Designing a minibinder for an IS110-family transposase

A methionine on one of the target's helices lies at the heart of this site, with the starting binder's hydrophobic side chains gathered around it. The target is a transposase IS116/IS110/IS902 C-terminal domain-containing protein from Pseudomonadota, and the 63-residue binder meets it with two helices and their connecting loop. All structures and binding effects here are computed predictions, and none has been measured.

Target sequence: MRALVLRLDAVQAMHTQESNRLEVSRERLEADIESHLEWLNQEMKRLVKQIRQHIDQDPDLKDRQTLLDSIPGVGERTIAMLIAFSVSPQRFDNARQATAFAGLDPRQHESGSSVRGKPRLSKIGRAFLRKSLYMPAMVTLYRTDWGKRFFNRLSASGKAPKLIIAAMMRKLIHVAFGVPKSGKPFDPALHGA

Starting binder: MTAKEFKKKAVKMMGEKMLREFLYQMRLDDDYDEEDIKGAEELFKRLIKEMLNDFIKYMEENQ

Predicted starting complex, target first:
């Protein structure tokens, strides 16, 4: 599952890069670029379908997906990412481990163990987790009732928008562990405080 | 145009490129509608403004 989610991210990045080339290309190369963009579109659709099938075939993953889907601002691709990083060999037992891995923990933690001898795959996984949380954090802060209240509370305490976005990224990880653990749909009073 | 003015313009142009790529990637994701994209755009613009202000302040303090 993790490999599928990472490949989908890579294909999406290629799509963005190729579309930039289309804007500056000669007419002759436009047809080649457009053909490549169509192939990338089909590859993204195929990967999304494979990720869906992987979750649907596993009752525990499907139950987790259903609970996570109750979180306003969190969509199917974010759910797939959260599941992929919670059931792999690098499974986190709690939100604190996941936020520390992503470098989102506000506490000063010495970098010794997390820096020394870390596998290249772990470094890629950290960067991907942070990247994947930006969009849902921004959407949650701007479009959802619980996210707007979160933003207003931290803004009133004097925090700058970049710090509030980082705090929401951490909060989404905490909620992603808390909602499945509770076995209940997202409740702003219980999970979103 | 001074070298200082050119650097400020270049940083602004880079921020605008980052925003366009961010929004493009949001549009590739079927989870986001136009209202989601509009909201994220507004917040991302605030981030770019903060980054530009920090960079300008750094240049002024280190000249």
């Amino acid at each position: 599952m993790r490999a599928l989610v990472l490949r989908l991210d890579a294909v999406q990045a290629m799509h963005t890069q190729e579309s930039n080339r289309l804007e500056v290309s000669r007419e002759r190369l436009e047809a080649d670029i457009e053909s490549h963009l169509e192939w990338l579109n089909q590859e993204m659709k195929r990967l999304v379908k494979q990720i869906r099938q992987h979750i649907d075939q596993d009752p525990d993953l499907k139950d987790r997906q259903t609970l996570l889907d109750s979180i306003p601002g969190v969509g199917e691709r974010t759910i797939a990412m959260l599941i992929a990083f919670s059931v792999s060999p690098q499974r986190f037992d709690n939100a604190r481990q996941a936020t520390a891995f992503a470098g989102l923990d506000p506490r000063q933690h010495e970098s010794g163990s997390s820096v020394r001898g870390k596998p290249r795959l772990s470094k890629i996984g950290r960067a991907f987790l942070r990247k994947s949380l930006y969009m849902p954090a921004m959407v949650t802060l701007y479009r959802t009732d619980w996210g707007k209240r979160f933003f207003n509370r931290l803004s009133a305490s004097g925090k700058a928008p970049k710090l509030i976005i980082a705090a929401m990224m951490r909060k989404l990880i905490h909620v992603a562990f808390g909602v499945p653990k509770s076995g209940k749909p997202f409740d702003p009073a219980l999970h979103g405080a | 145009m001074t070298a200082k003015e050119f650097k400020k313009k270049a940083v602004k142009m880079m921020g605008e490129k980052m925003l366009r790529e961010f929004l493009y990637q949001m549009r590739l994701d079927d989870d986001y509608d136009e209202e989601d994209i509009k909201g994220a755009e507004e917040l991302f613009k605030r981030l770019i403004k903060e980054m530009l202000n920090d960079f300008i302040k750094y240049m002024e303090e280190n000249q």

Each trial edits the parent, meaning the best binder so far, and is compared with it.

1. Problem: What do E42D, F44M and L47K do in the second helix? Solution: The predicted effect is negative. The parent's Phe44 rests on target Met138 and its Leu47 on target Lys162 and Ile165, while Glu42 only grazes target Tyr142. The variant has no reliable pose. A lysine facing Lys162 could be unfavorable, but the edits cannot be separated.

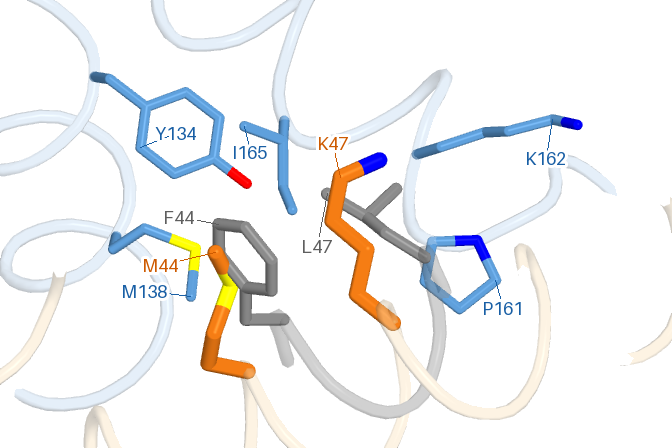
L47K and F44M near target Met138, Lys162 and Ile165, with old side chains gray, new ones orange and target residues blue. Throughout, dashed lines are the polar contacts of just the one model drawn; some don't hold up in repeat predictions, and the text doesn't count them.

2. Problem: Does the loop edit D31E matter? Solution: It is predicted to be neutral, so the parent stays. Asp31 hydrogen-bonds to the backbone of target Glu76 and Arg77. Glu31 bonds instead to the backbone of target Gly75 and Arg77, and to Thr78. Either acid seems able to engage this stretch.

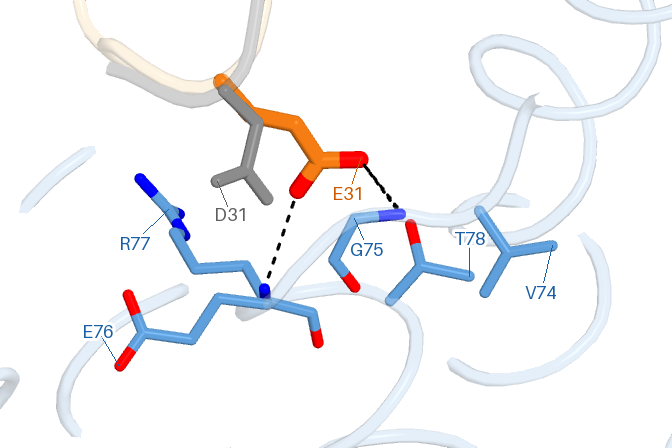
D31E beside target Gly75, Glu76, Arg77 and Thr78.

3. Problem: How does F22Y in the first helix fare with E42D and L43R in the second? Solution: The variant is less likely to bind, by the model. The parent's Phe22 lies against target Met135 and Met138, and its Leu43 against target Met138 and Ile165. Polar groups may suit this greasy surface poorly, though no dependable pose emerges to show it.

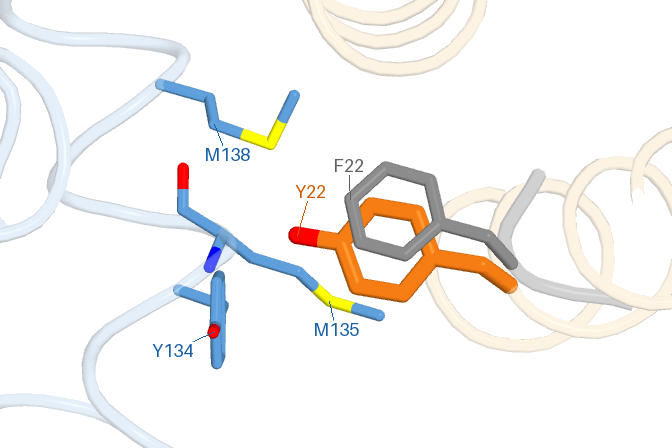
F22Y, overlaid on the parent's pose, by target Tyr134, Met135 and Met138.

4. Problem: What follows from D29N in the loop? Solution: Predicted affinity is higher, and the edit is kept. Asn29 gives up a salt bridge to target Arg77 but still leans on it, and binder Asp31 now touches that arginine too. Removing a charge may relieve crowding in an acidic loop.

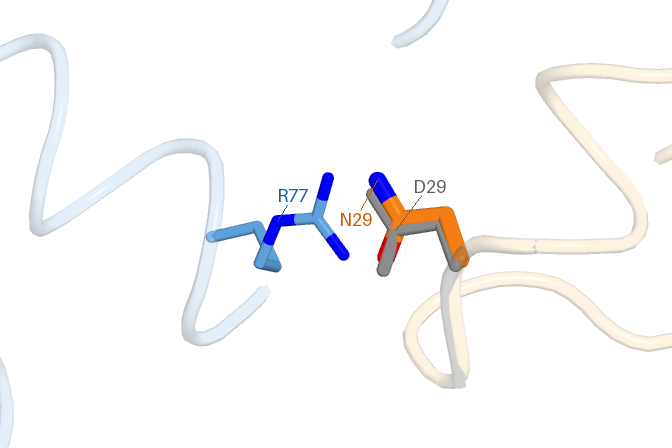
D29N next to target Arg77.

5. Problem: What comes of A40G and L43F in the second helix? Solution: The pair is predicted to be beneficial and joins the parent. Like the leucine, Phe43 contacts target Met138 and Ile165, but it trades Leu141 for the aromatic Tyr142 and Phe151. Binder Gly40 and Asp36 gain backbone hydrogen bonds with target Tyr142. Fuller packing and a closer approach could both contribute.

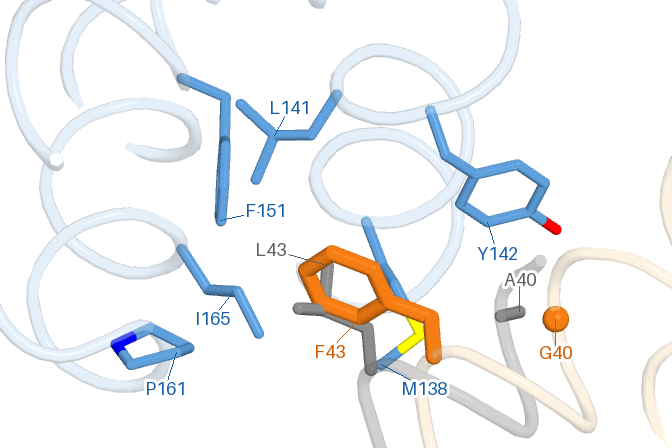
L43F and A40G among target Met138, Tyr142, Phe151 and Ile165.

6. Problem: How does the loop take N29E? Solution: The predicted effect is strongly negative. Glu29 still touches target Arg77, without a salt bridge, while binder Gln25 loses its backbone hydrogen bond with target Gln12. With both acids trailing asparagine, negative charge seems unwelcome here.

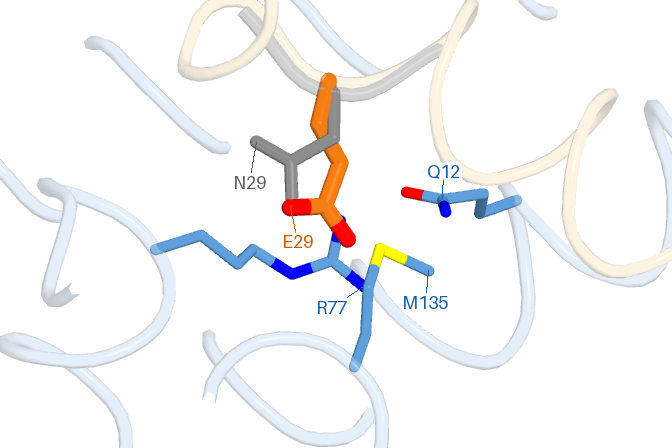
N29E with target Gln12, Arg77 and Met135.

7. Problem: What about E35D, early in the second helix? Solution: Predicted affinity is about the same, and the edit is not adopted. The shorter Asp35 loses the salt bridge to target Arg143, suggesting that this particular bridge adds little.

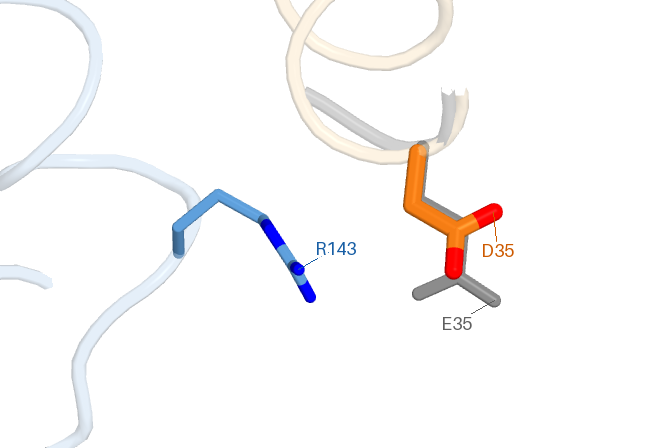
E35D near target Arg143.

8. Problem: What does D31S do in the loop? Solution: The binder becomes much less likely to bind, by the model. Ser31 hardly reaches target Gly75, Glu76 or Arg77, and the aspartate's hydrogen bonds to their stretch of backbone vanish. Since glutamate is tolerated, a carboxylate accepting those bonds probably outweighs any repulsion from Glu76.

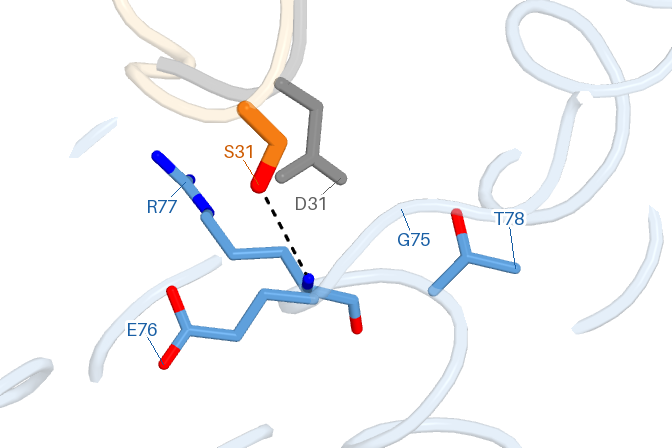
D31S facing target Gly75, Glu76, Arg77 and Thr78.

9. Problem: What happens with F22W and L28I in the first helix? Solution: Predicted affinity is lower. Trp22 keeps the contacts with target Tyr134, Met135 and Met138, and Ile28 those with target Gln12 and His15. Binder Gln25, however, loses its hydrogen bonds to Gln12, so either new shape may nudge the helix.

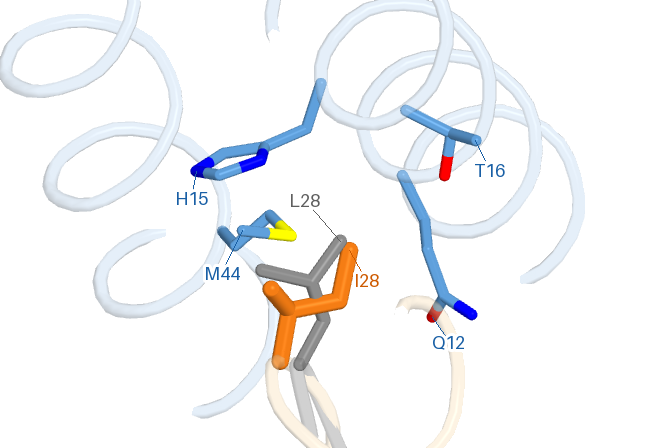
L28I by target Gln12, His15 and Thr16.

10. Problem: How do Q25E and M26I in the first helix combine with G39D in the second? Solution: They are predicted to be strongly deleterious. Glu25 abandons hydrogen bonds to target Gln12 and Thr16, pairing with target Lys131 but nearing the like-charged Asp9. Ile26 stays on target Met135. Asp39 bridges to target Arg143, while binder Asp33 loses its own bridge and Gly40 its bond to target Tyr142. The new salt bridges apparently do not repay the losses.

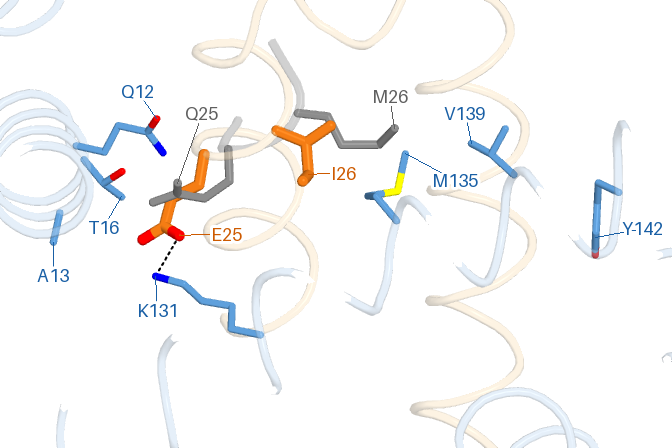
Q25E and M26I amid target Gln12, Thr16, Lys131 and Met135.

11. Problem: What results from K8I in the first helix with E35K and D54E in the second? Solution: The predicted effect is positive, and all three are carried forward. Glu54 forms a salt bridge with target Lys162 that the shorter aspartate lacks. Lys35 lies along target Arg143 in place of the former bridge, and position 8 has no steady target contact before or after. The new bridge is a plausible but untested cause.

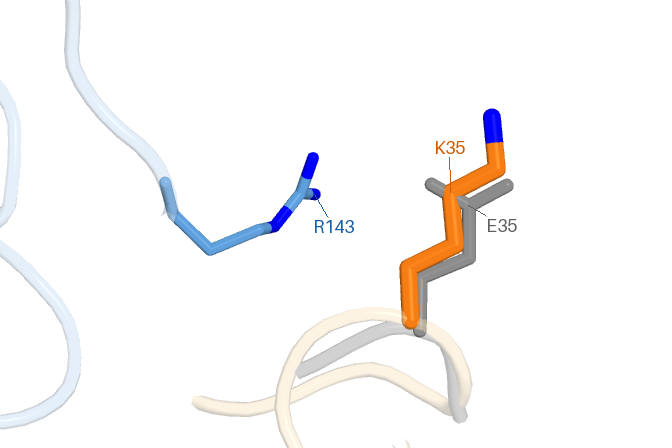
E35K alongside target Arg143.

12. Problem: What of D31H in the loop with D36M in the second helix? Solution: Predicted affinity is far lower. His31 touches only target Gly75, losing the backbone hydrogen bonds. Met36 brushes target Arg143 but cannot form a salt bridge, and binder Asp33 loses its bridge too. Both ends of the loop probably suffer.

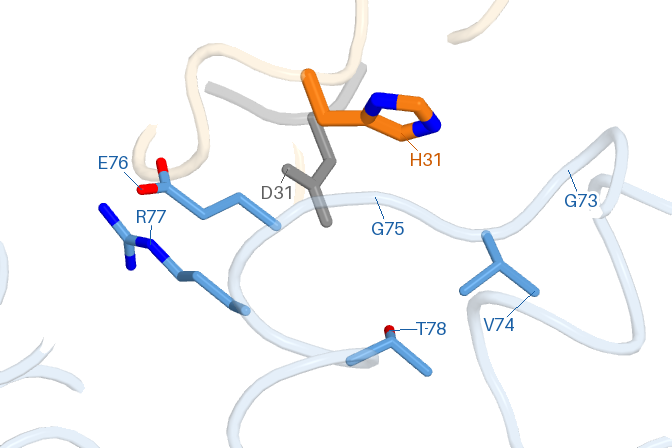
D31H against target Gly75, Glu76 and Arg77.

13. Problem: How do Y24T and L47W, one in each helix, fare? Solution: The model makes this variant far less likely to bind. Tyr24 hydrogen-bonds to target His15 and covers Thr16 and Ser19, whereas the small Thr24 scarcely reaches that surface. Trp47 swaps target Pro161 and Ile165 for Lys162. Either loss could be responsible.

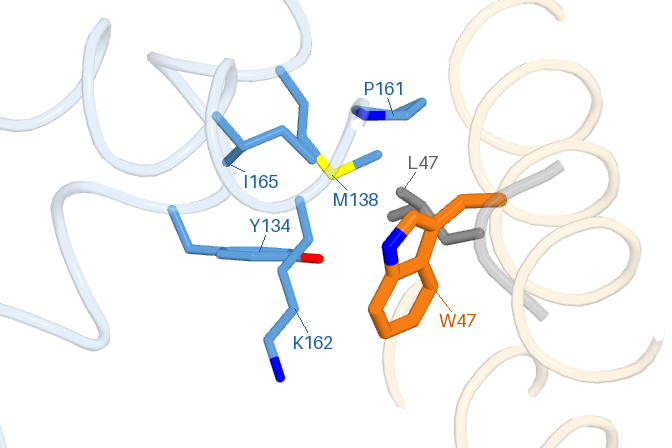
L47W near target Pro161, Lys162 and Ile165.

14. Problem: What do K35M, D36L and G39Y do in the second helix? Solution: Their predicted effect is sharply negative. The parent's Lys35 and Asp36 both meet target Arg143, and its Gly39 skims target Tyr142. Losing the Asp36 salt bridge or adding bulk may hurt, but the pose is too uncertain to tell.

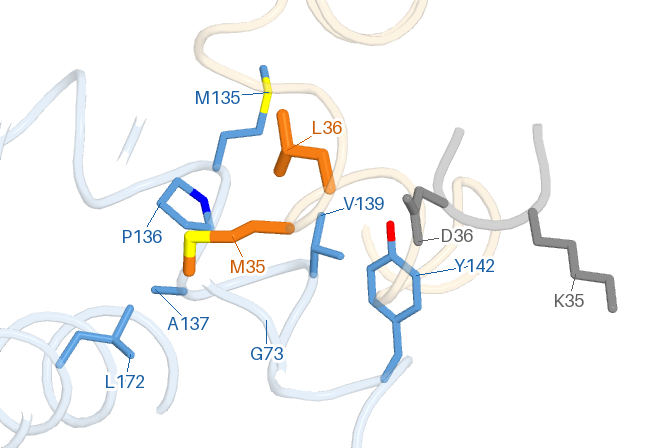
K35M and D36L, overlaid on the parent's pose, near target Val139 and Tyr142.

15. Problem: What follows from D33S in the loop with G40A in the second helix? Solution: The pair is predicted to be deleterious. Ser33 loses the salt bridge to target Arg143. Ala40 keeps the backbone hydrogen bond with target Tyr142 and adds packing there, making the lost bridge the likelier cause, though neither edit is isolated.

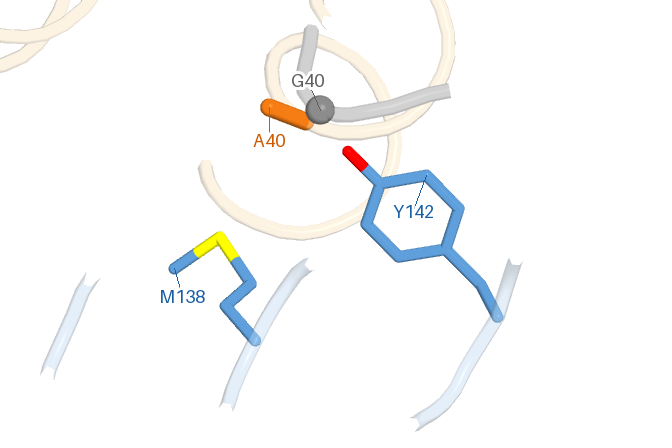
G40A beside target Met138 and Tyr142.

16. Problem: How does Y24Q in the first helix do with K35N and G40V in the second? Solution: Predicted affinity is much lower. Gln24 loses target His15, and Asn35 makes a backbone hydrogen bond with target Arg143. Val40 presses on target Met138 and Val139, while binder positions 36 and 40 lose their bonds to target Tyr142 and Asp33 its salt bridge. The branched valine may prop the helix away.

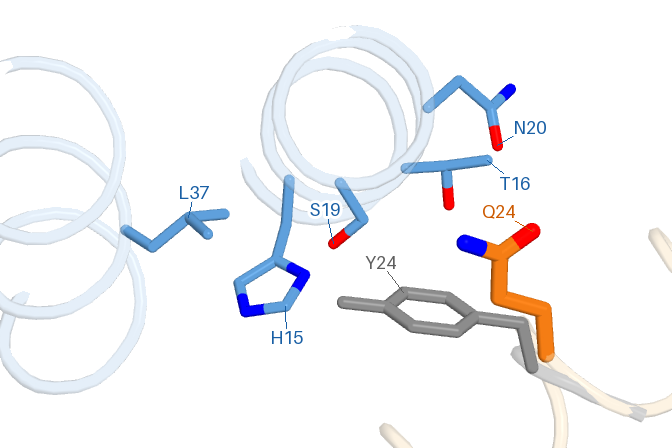
Y24Q by target His15, Thr16, Ser19 and Asn20.

17. Problem: What comes of Y24F in the first helix with Y32H in the loop? Solution: The edits are predicted to be highly deleterious. Phe24 lacks the hydroxyl available for bonding to target His15, and His32 is more polar than the tyrosine lying on target Met135 and Val139. Without a trustworthy pose, both explanations remain conjecture.

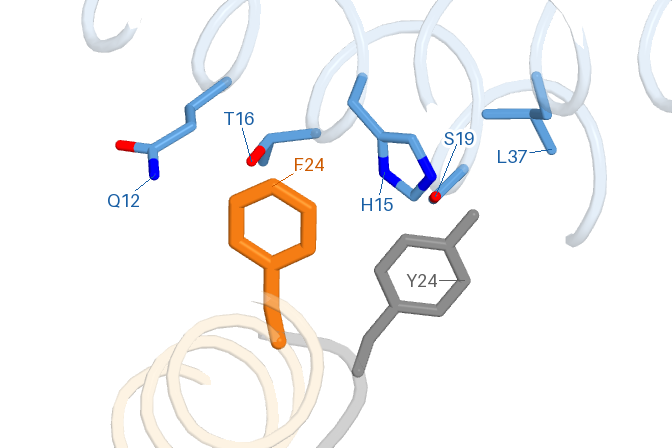
Y24F near target Gln12, His15, Thr16 and Ser19.

18. Problem: What happens with N29D in the loop and D36V and G40Y in the second helix? Solution: By the model, the variant is much less likely to bind. It restores an acid by target Arg77, removes one paired with target Arg143, and puts a large ring where glycine meets target Tyr142. Each might hurt, and no credible pose distinguishes them.

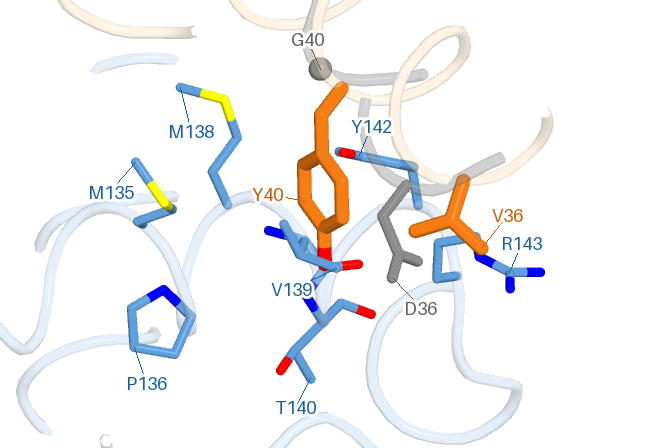
G40Y and D36V, overlaid on the parent's pose, among target Met138, Val139, Tyr142 and Arg143.

The best design comes from trial 11 and carries K8I, D29N, E35K, A40G, L43F and D54E. Its predicted affinity is far higher than the starting binder's, and its interface is modelled with confidence.

Final binder: MTAKEFKIKAVKMMGEKMLREFLYQMRLNDDYDEKDIKGGEEFFKRLIKEMLNEFIKYMEENQ

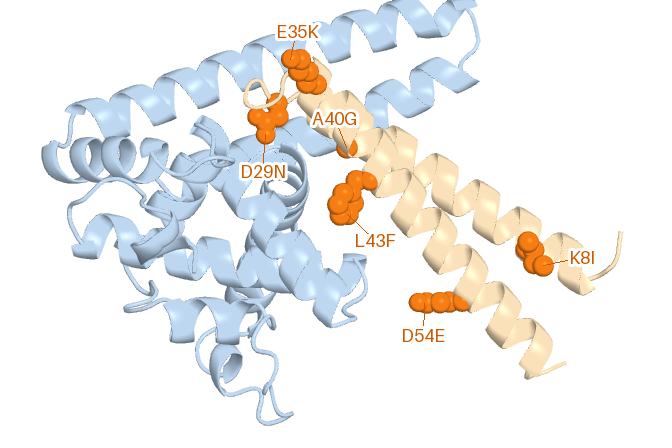
The final complex, with the target pale blue, the binder pale orange and side chains changed from the start as orange spheres.

The predictions favor hydrophobic cover for target Met135, Met138 and Ile165, supplied by binder Phe22, Met26, Tyr32, Phe43 and Leu47. Around it they favor binder Tyr24 and Gln25 bonding to target His15 and Gln12, a small residue at 40 beside target Tyr142, acids at 33 and 36 for target Arg143, and possibly Glu54 for target Lys162. The clearest evidence, from single edits, is for a carboxylate at binder position 31 against the target backbone around Arg77, and for neutral asparagine at 29.

The predictions disfavor an acid at 29 or serine at 31 and, less certainly because those edits come in groups, charges on the hydrophobic patch, bulk at 39 or 40, and replacing Tyr24.